# A nanobody against a GrpE protein homolog

The target is a GrpE protein homolog from Bacillariophyta.

Target sequence: MLDALDNFDRAFGSVEAESDFEKEVEAKYKAAYDLILETFKKLGVEQVETVGVEFDYEFHQAVMQKPSEEYEEGIVCEELAKGFKLNDQLIRAAMVVVAV

Starting nanobody, numbered sequentially along the chain: QVQLQESGGGLVQAGGSLRLSCTASGRTRNLLTSGWFRQAPGKDREFVAAINWYDGSTDNAGSVKGRFTISRDNAKNTVYLQMNSLKPEDTAVYYCAATYLEISPDEEMYSYWGQGTQVTVSS

Here is the predicted structure of the unmutated complex.
Amino acid sequence: MLDALDNFDRAFGSVEAESDFEKEVEAKYKAAYDLILETFKKLGVEQVETVGVEFDYEFHQAVMQKPSEEYEEGIVCEELAKGFKLNDQLIRAAMVVVAV
Amino acid sequence: QVQLQESGGGLVQAGGSLRLSCTASGRTRNLLTSGWFRQAPGKDREFVAAINWYDGSTDNAGSVKGRFTISRDNAKNTVYLQMNSLKPEDTAVYYCAATYLEISPDEEMYSYWGQGTQVTVSS
Repeated sequence: MLDALDNFDRAFGSVEAESDFEKEVEAKYKAAYDLILETFKKLGVEQVETVGVEFDYEFHQAVMQKPSEEYEEGIVCEELAKGFKLNDQLIRAAMVVVAV
Repeated sequence: QVQLQESGGGLVQAGGSLRLSCTASGRTRNLLTSGWFRQAPGKDREFVAAINWYDGSTDNAGSVKGRFTISRDNAKNTVYLQMNSLKPEDTAVYYCAATYLEISPDEEMYSYWGQGTQVTVSS
């Protein structure tokens, strides 16, 4: 399920639909994506907070570090993949970039 | 800002032992990895050992495996390197390093560095 959500996020971010057929296909994928997220919400699954919060290795996996003018050292400055938790128990860590 | 301070270096005879300490201060909460690198005169800096603060897992360079042990004290924000059976080849400046990333032997993955402490092993 989570791998499918990651694939949806990559597809939406990397492909610009230009024809009427491509736009219709994209809309159907977005509808499926939204249904999956809504189902998670009904089950009590929450997204891990990322950009702007203090890095927390219990909930985040840092993939990169970079200087940031906007965020202090140790603050998550970018989300690379969504994380999810259920009742404060981690399902999957968010993949993030941390300001240094 | 994160600051790292090494201590415990010095002169020791071959076969002896030293314990290095690295204490982190500043905004150090949730740094995931701390470790040690060393640089002998005229050589590139090389990985020695590292420890994961969350799960306590460690990795050691092959050249020190079985002789050096890395450990941590979360309450003191301190990482230790116990160096046993020291050899003249272990003579180097030892640097403490830290990162939010997973353990890596690649020094470029570490964002915070101490000033280093000299270890000299006489024959």

All structures and outcomes here are computed, and none is measured.

## 1. Y54H

Binder Tyr54, in CDR2, rests against target Tyr57 and Glu58. Predicted binding by the Y54H variant surpasses that of the starting design. Histidine keeps both contacts and adds a hydrogen bond to Glu58, although binder Val2 loses its backbone hydrogen bond to target Glu73. The smaller, polar ring may suit the neighboring carboxylate better. Y54H is carried forward.

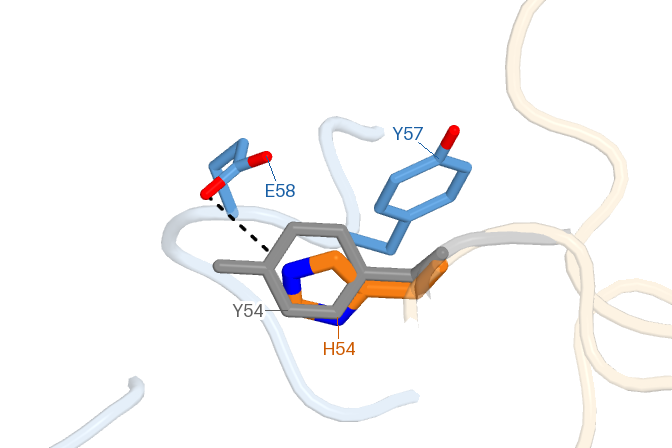
Y54H beside target Tyr57 and Glu58, with the old side chain gray, the new one orange and target residues blue. These views use one predicted model apiece and draw its polar contacts as dashes; the text follows the consensus of the predictions, so the two can differ.

## 2. L32V and S111A

Binder Leu32, in CDR1, touches target Tyr57, while Ser111, in CDR3, hydrogen-bonds to target Gln65 and lies against Val100. The L32V/S111A variant is predicted to bind more tightly than the best design so far.

Val32 reaches target Phe55 as well as Tyr57, and Ala111 keeps only the Val100 contact. Elsewhere, the backbones of binder Gln1 and Val2 gain hydrogen bonds to target Glu73, and binder Asn52 gains one to Tyr57. Binder His54 parts from Glu58, and binder Asn30 from Tyr57. Compact nonpolar side chains may settle better against these hydrophobic partners, but neither substitution can be credited alone. Both are carried forward.

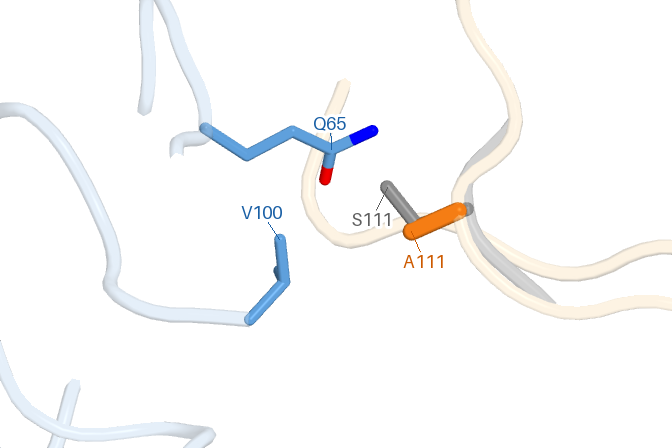
S111A with target Gln65 and Val100.

## 3. R29S and M109E

Binder Arg29, in CDR1, only grazes target Glu54, and Met109, in CDR3, hydrogen-bonds through its backbone to target Gln65. Following R29S and M109E, the binder is expected to bind about as tightly as the best design so far. Both contacts persist, suggesting that neither side chain contributes much. The pair is not kept.

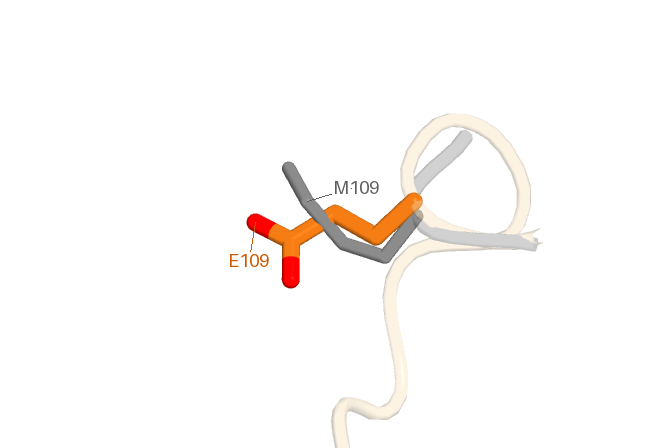
M109E, with no target residue near enough to draw.

## 4. L101F

Binder Leu101, in CDR3, lies along target Ala62, Val63, Met64 and Gln65. The predicted effect of L101F is to weaken the interaction, and leucine stays. Phenylalanine touches the same stretch, but binder Gln1 and Tyr112 lose their hydrogen bonds to target Glu73. Tyr112 now leans against Glu73, and binder Tyr100 against Gln65. The rigid, bulkier ring probably nudges the surrounding interface out of its preferred fit.

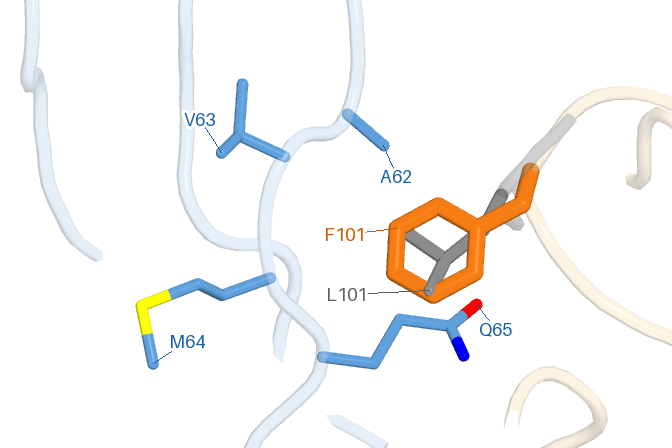
L101F against target Ala62, Val63, Met64 and Gln65.

## 5. N30D and Y100D

Binder Asn30, in CDR1, hydrogen-bonds to target Glu54 and the backbone of Phe55, and also rests on Phe55. Binder Tyr100 nestles among target Phe55, Gly74, Val98 and Val100, its backbone bonded to Gln65. Modelling N30D with Y100D suggests far poorer binding, and the pair is dropped.

The variant cannot be placed reliably on the target, so its contacts are unknown. Trading an aromatic ring for a charge in a hydrophobic patch is plausibly costly, as is adding an acid near Glu54, but this variant does not separate the two.

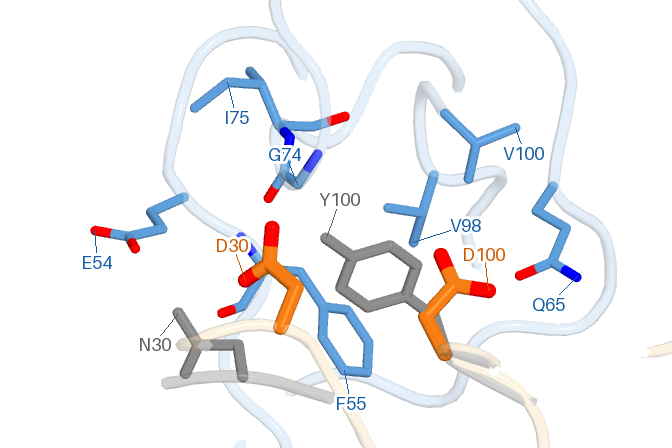
N30D and Y100D laid onto the earlier design's pose, with target Glu54, Phe55, Gln65, Gly74, Ile75, Val98 and Val100.

## 6. T33V and E102Q

Binder Thr33, in CDR1, has no lasting contact with the target, while Glu102, in CDR3, hydrogen-bonds to target Tyr57. The T33V/E102Q form is predicted to grip about as tightly as the best design so far. Neither new residue engages the target consistently, so the Glu102 bond appears dispensable. Neither substitution is adopted.

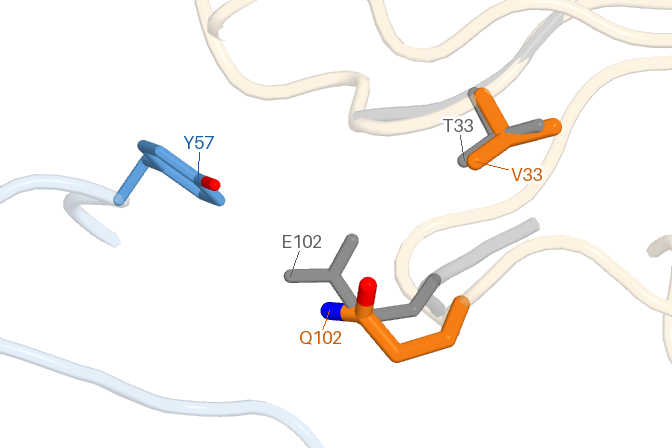
E102Q and T33V with target Tyr57.

## 7. N30D

Binder Asn30, the hydrogen-bond partner of target Glu54 and the Phe55 backbone, now changes alone. Computed binding by the N30D variant trails that of the best design so far, and asparagine stays.

Asp30 still touches Phe55 but loses both hydrogen bonds and sits near the negative charge of target Asp56. Binder Val2 also loses its bond to target Glu73. The likely cause is that a carboxylate cannot donate hydrogen bonds as the amide does, and is repelled by this acidic loop. The larger loss in variant 5 implies that Y100D does additional harm there.

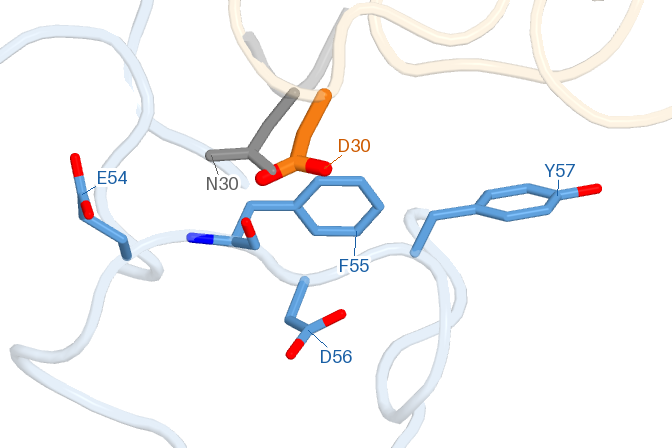
N30D with target Glu54, Phe55, Asp56 and Tyr57.

## 8. T33V and M109E

Binder Thr33 has no regular target partner, and Met109 meets target Gln65 through its backbone. With T33V and M109E, predicted affinity stays near that of the best design so far. Val33 finds no partner and Glu109 keeps the backbone bond, which probably explains the indifference. Binder Glu102 loses its bond to target Tyr57 at no evident cost. The pair is set aside.

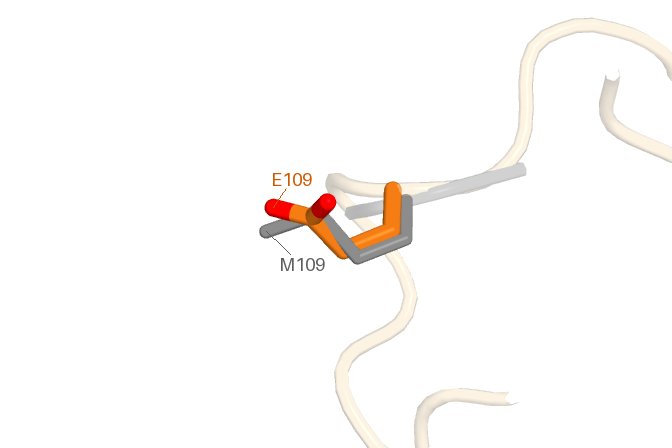
M109E, with no target residue within drawing range.

## 9. M109E

This variant changes only binder Met109, whose backbone bonds to target Gln65. Following M109E, the binder is expected to hold the target about as well as before, and methionine is retained. The hydrogen bond survives, presumably because glutamate offers the same main-chain atoms.

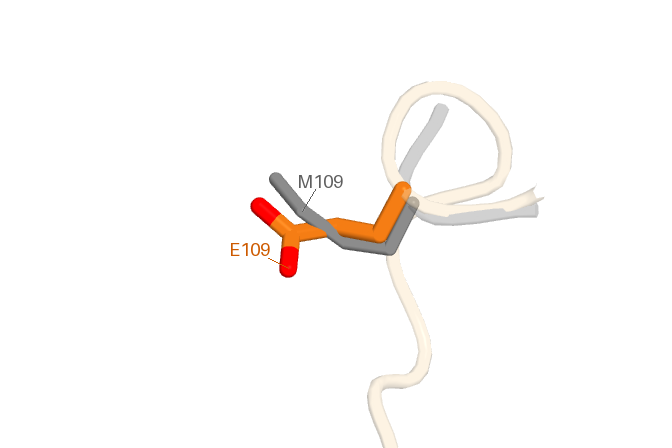
The M109E site, with no target residue close enough to show.

## 10. V32L and H54R

Binder Val32 touches target Phe55 and Tyr57, and binder His54 also lies against Tyr57. Together, V32L and H54R leave the predicted strength of the interaction about the same, and neither is kept.

Leu32 loses Phe55, while both new residues touch Tyr57. Binder Asn52 and Glu102 give up their hydrogen bonds to Tyr57, but binder Trp53 gains contact with it, as does binder Asn30 with target Asp56. These gains and losses may offset one another. Because arginine accompanies the return to leucine, the separate value of Val32 remains unresolved.

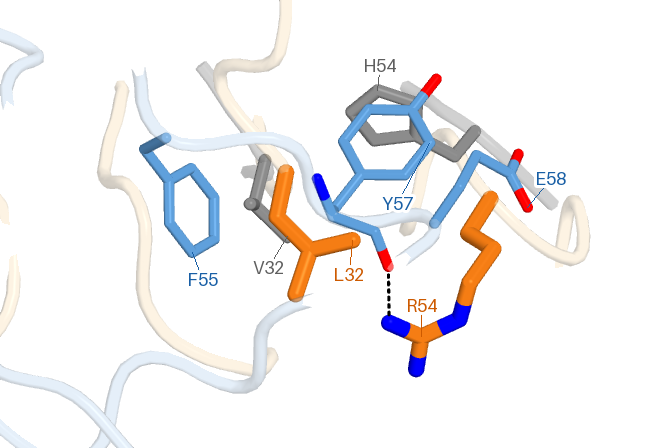
V32L and H54R with target Phe55, Tyr57 and Glu58.

## 11. T99S and Y112F

In the binder's CDR3, Thr99 hydrogen-bonds to target Gln65, while Tyr112 bonds to target Glu73 and touches Val100. Modelling T99S with Y112F suggests essentially unchanged binding, and the pair is not adopted.

Ser99 preserves a hydroxyl and the Gln65 bond. Phe112 lies against Glu73 and Val100 without a hydrogen bond, and binder Gln1 also loses its bond to Glu73. The ring at position 112 may therefore matter more than its hydroxyl.

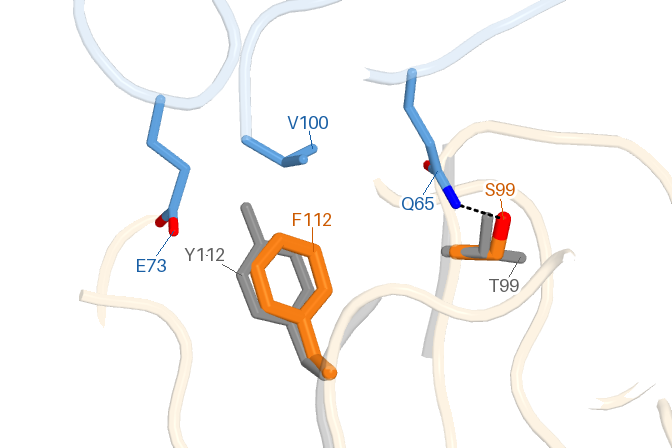
Y112F and T99S with target Gln65, Glu73 and Val100.

## 12. T33V

Binder Thr33, which lacks a stable target contact, becomes the similarly shaped but nonpolar valine. The T33V form is computed to grip about as tightly as the best design so far, and is not kept. Val33 stays unengaged, and binder Glu102 again loses its bond to target Tyr57, further evidence that this bond adds little.

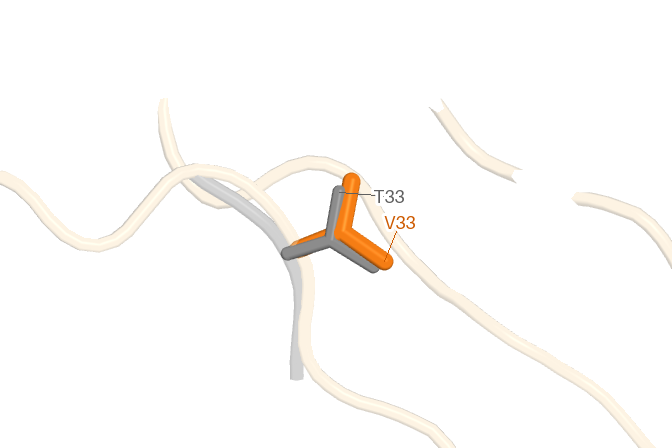
T33V, with no target residue near enough to appear.

## 13. R29S

Binder Arg29 makes only glancing contact with target Glu54. Predicted binding by the R29S variant resembles that of the best design so far, so arginine stays. Serine has no persistent contact, while binder Tyr112 gains packing against target Glu73. Despite the nearby acid, a positive charge at position 29 seems to offer little.

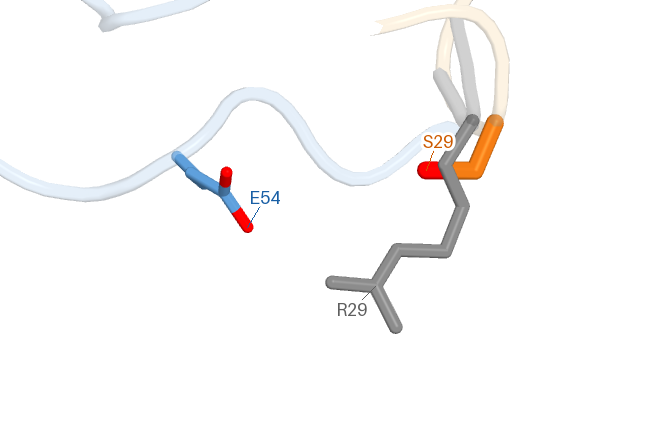
R29S with target Glu54.

## 14. M109Q

Binder Met109, linked by its backbone to target Gln65, becomes a neutral, polar glutamine. The M109Q variant is predicted to bind about as tightly as the best design so far, and is set aside. The backbone bond remains, as with glutamate, suggesting that side-chain polarity counts for little here.

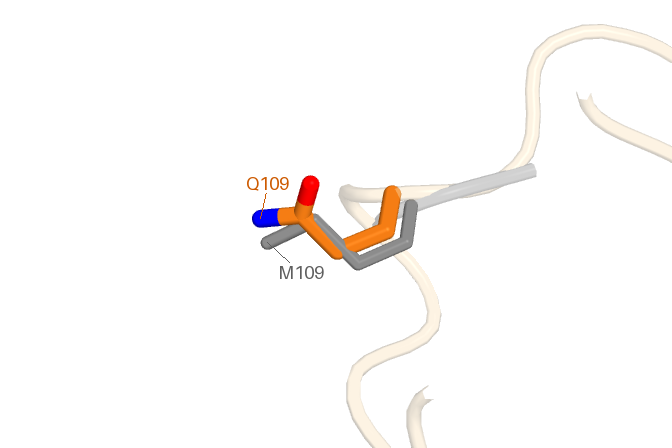
M109Q, with no target residue close enough to draw.

## 15. N30D and M109W

Binder Asn30 hydrogen-bonds to target Glu54 and the Phe55 backbone, while the main chain of binder Met109 bonds to target Gln65. Following N30D and M109W, the binder is expected to bind less tightly, and both are discarded.

Asp30 keeps its packing against Phe55 but loses its hydrogen bonds and brings a negative charge close to Glu54. Trp109 retains the backbone bond, and binder Gln1 loses its bond to target Glu73. Since N30D is unfavorable alone, it probably explains the decline, although M109W is not tested separately.

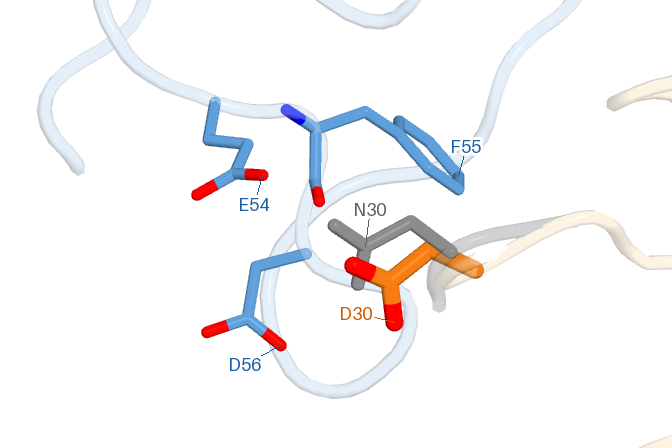
N30D with target Glu54, Phe55 and Asp56.

## 16. L101M

Binder Leu101 covers the target segment from Ala62 to Gln65. L101M leaves the modelled interaction about as strong as before, and leucine is retained. Methionine covers the same segment, and binder Tyr100 gains packing against Gln65. A flexible nonpolar chain can apparently adapt to a surface that accommodates phenylalanine less well.

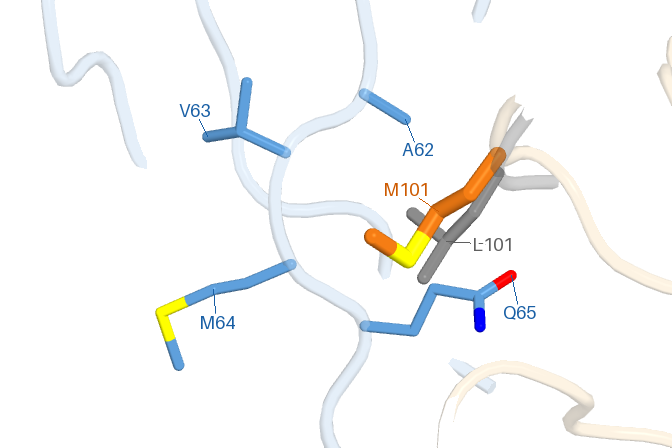
L101M against target Ala62, Val63, Met64 and Gln65.

## 17. T99Y and Y100N

Binder Thr99 and the Tyr100 backbone both hydrogen-bond to target Gln65, while the Tyr100 side chain meets target Phe55, Gly74, Val98 and Val100. Modelling T99Y with Y100N suggests far poorer binding, and the pair is rejected.

No dependable bound arrangement emerges. Tyrosine may crowd position 99, and asparagine may be too small and polar to replace the ring at 100. Neither effect is isolated, though both variants that remove Tyr100 fare very badly.

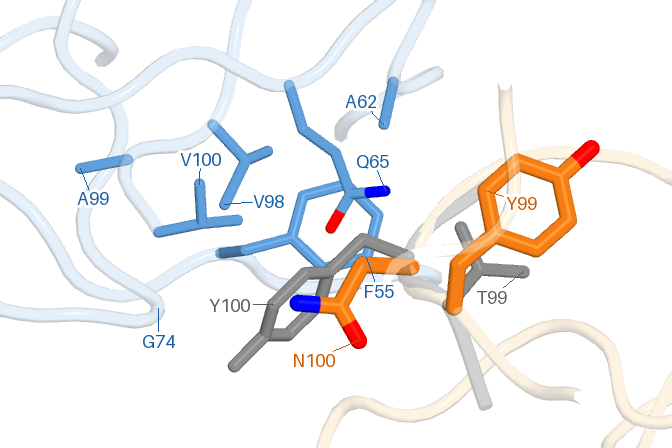
Y100N and T99Y laid onto the earlier design's pose, with target Phe55, Ala62, Gln65, Gly74, Val98, Ala99 and Val100.

## The final design

The best design overall is variant 2, carrying Y54H, L32V and S111A. Its predicted binding is far better than that of the starting nanobody, and its interface is modelled with moderate confidence.

Final sequence: QVQLQESGGGLVQAGGSLRLSCTASGRTRNLVTSGWFRQAPGKDREFVAAINWHDGSTDNAGSVKGRFTISRDNAKNTVYLQMNSLKPEDTAVYYCAATYLEISPDEEMYAYWGQGTQVTVSS

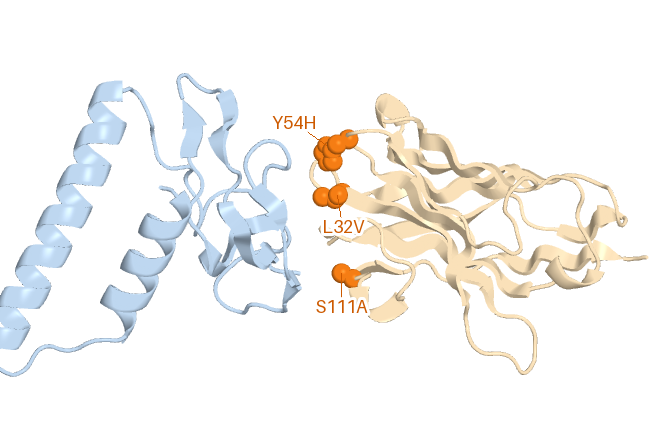
The final complex, with the target pale blue, the binder pale orange and side chains that differ from the start as orange spheres.

## What this target wants from a binder

The predictions favor a hydrophobic center in CDR3. Binder Tyr100 sits against target Phe55, Gly74, Val98 and Val100, and leucine or methionine at 101 lies along target Ala62 to Gln65. A small hydroxyl side chain at binder position 99 and the backbones at 100 and 109 hydrogen-bond to Gln65.

At the target's loop from Glu54 to Tyr57, they favor a neutral hydrogen-bond donor, asparagine, at binder position 30, and histidine over tyrosine at binder position 54. The compact, nonpolar Val32 and Ala111 of the binder are favored as a pair. Binder positions 29, 33, 102, 109 and 112 appear tolerant, though the substitutions tried there bring no gain.

The predictions argue against aspartate at binder position 30 and a bulky aromatic ring at 101. They also caution against a short polar or acidic residue at 100, although that evidence comes only from paired substitutions.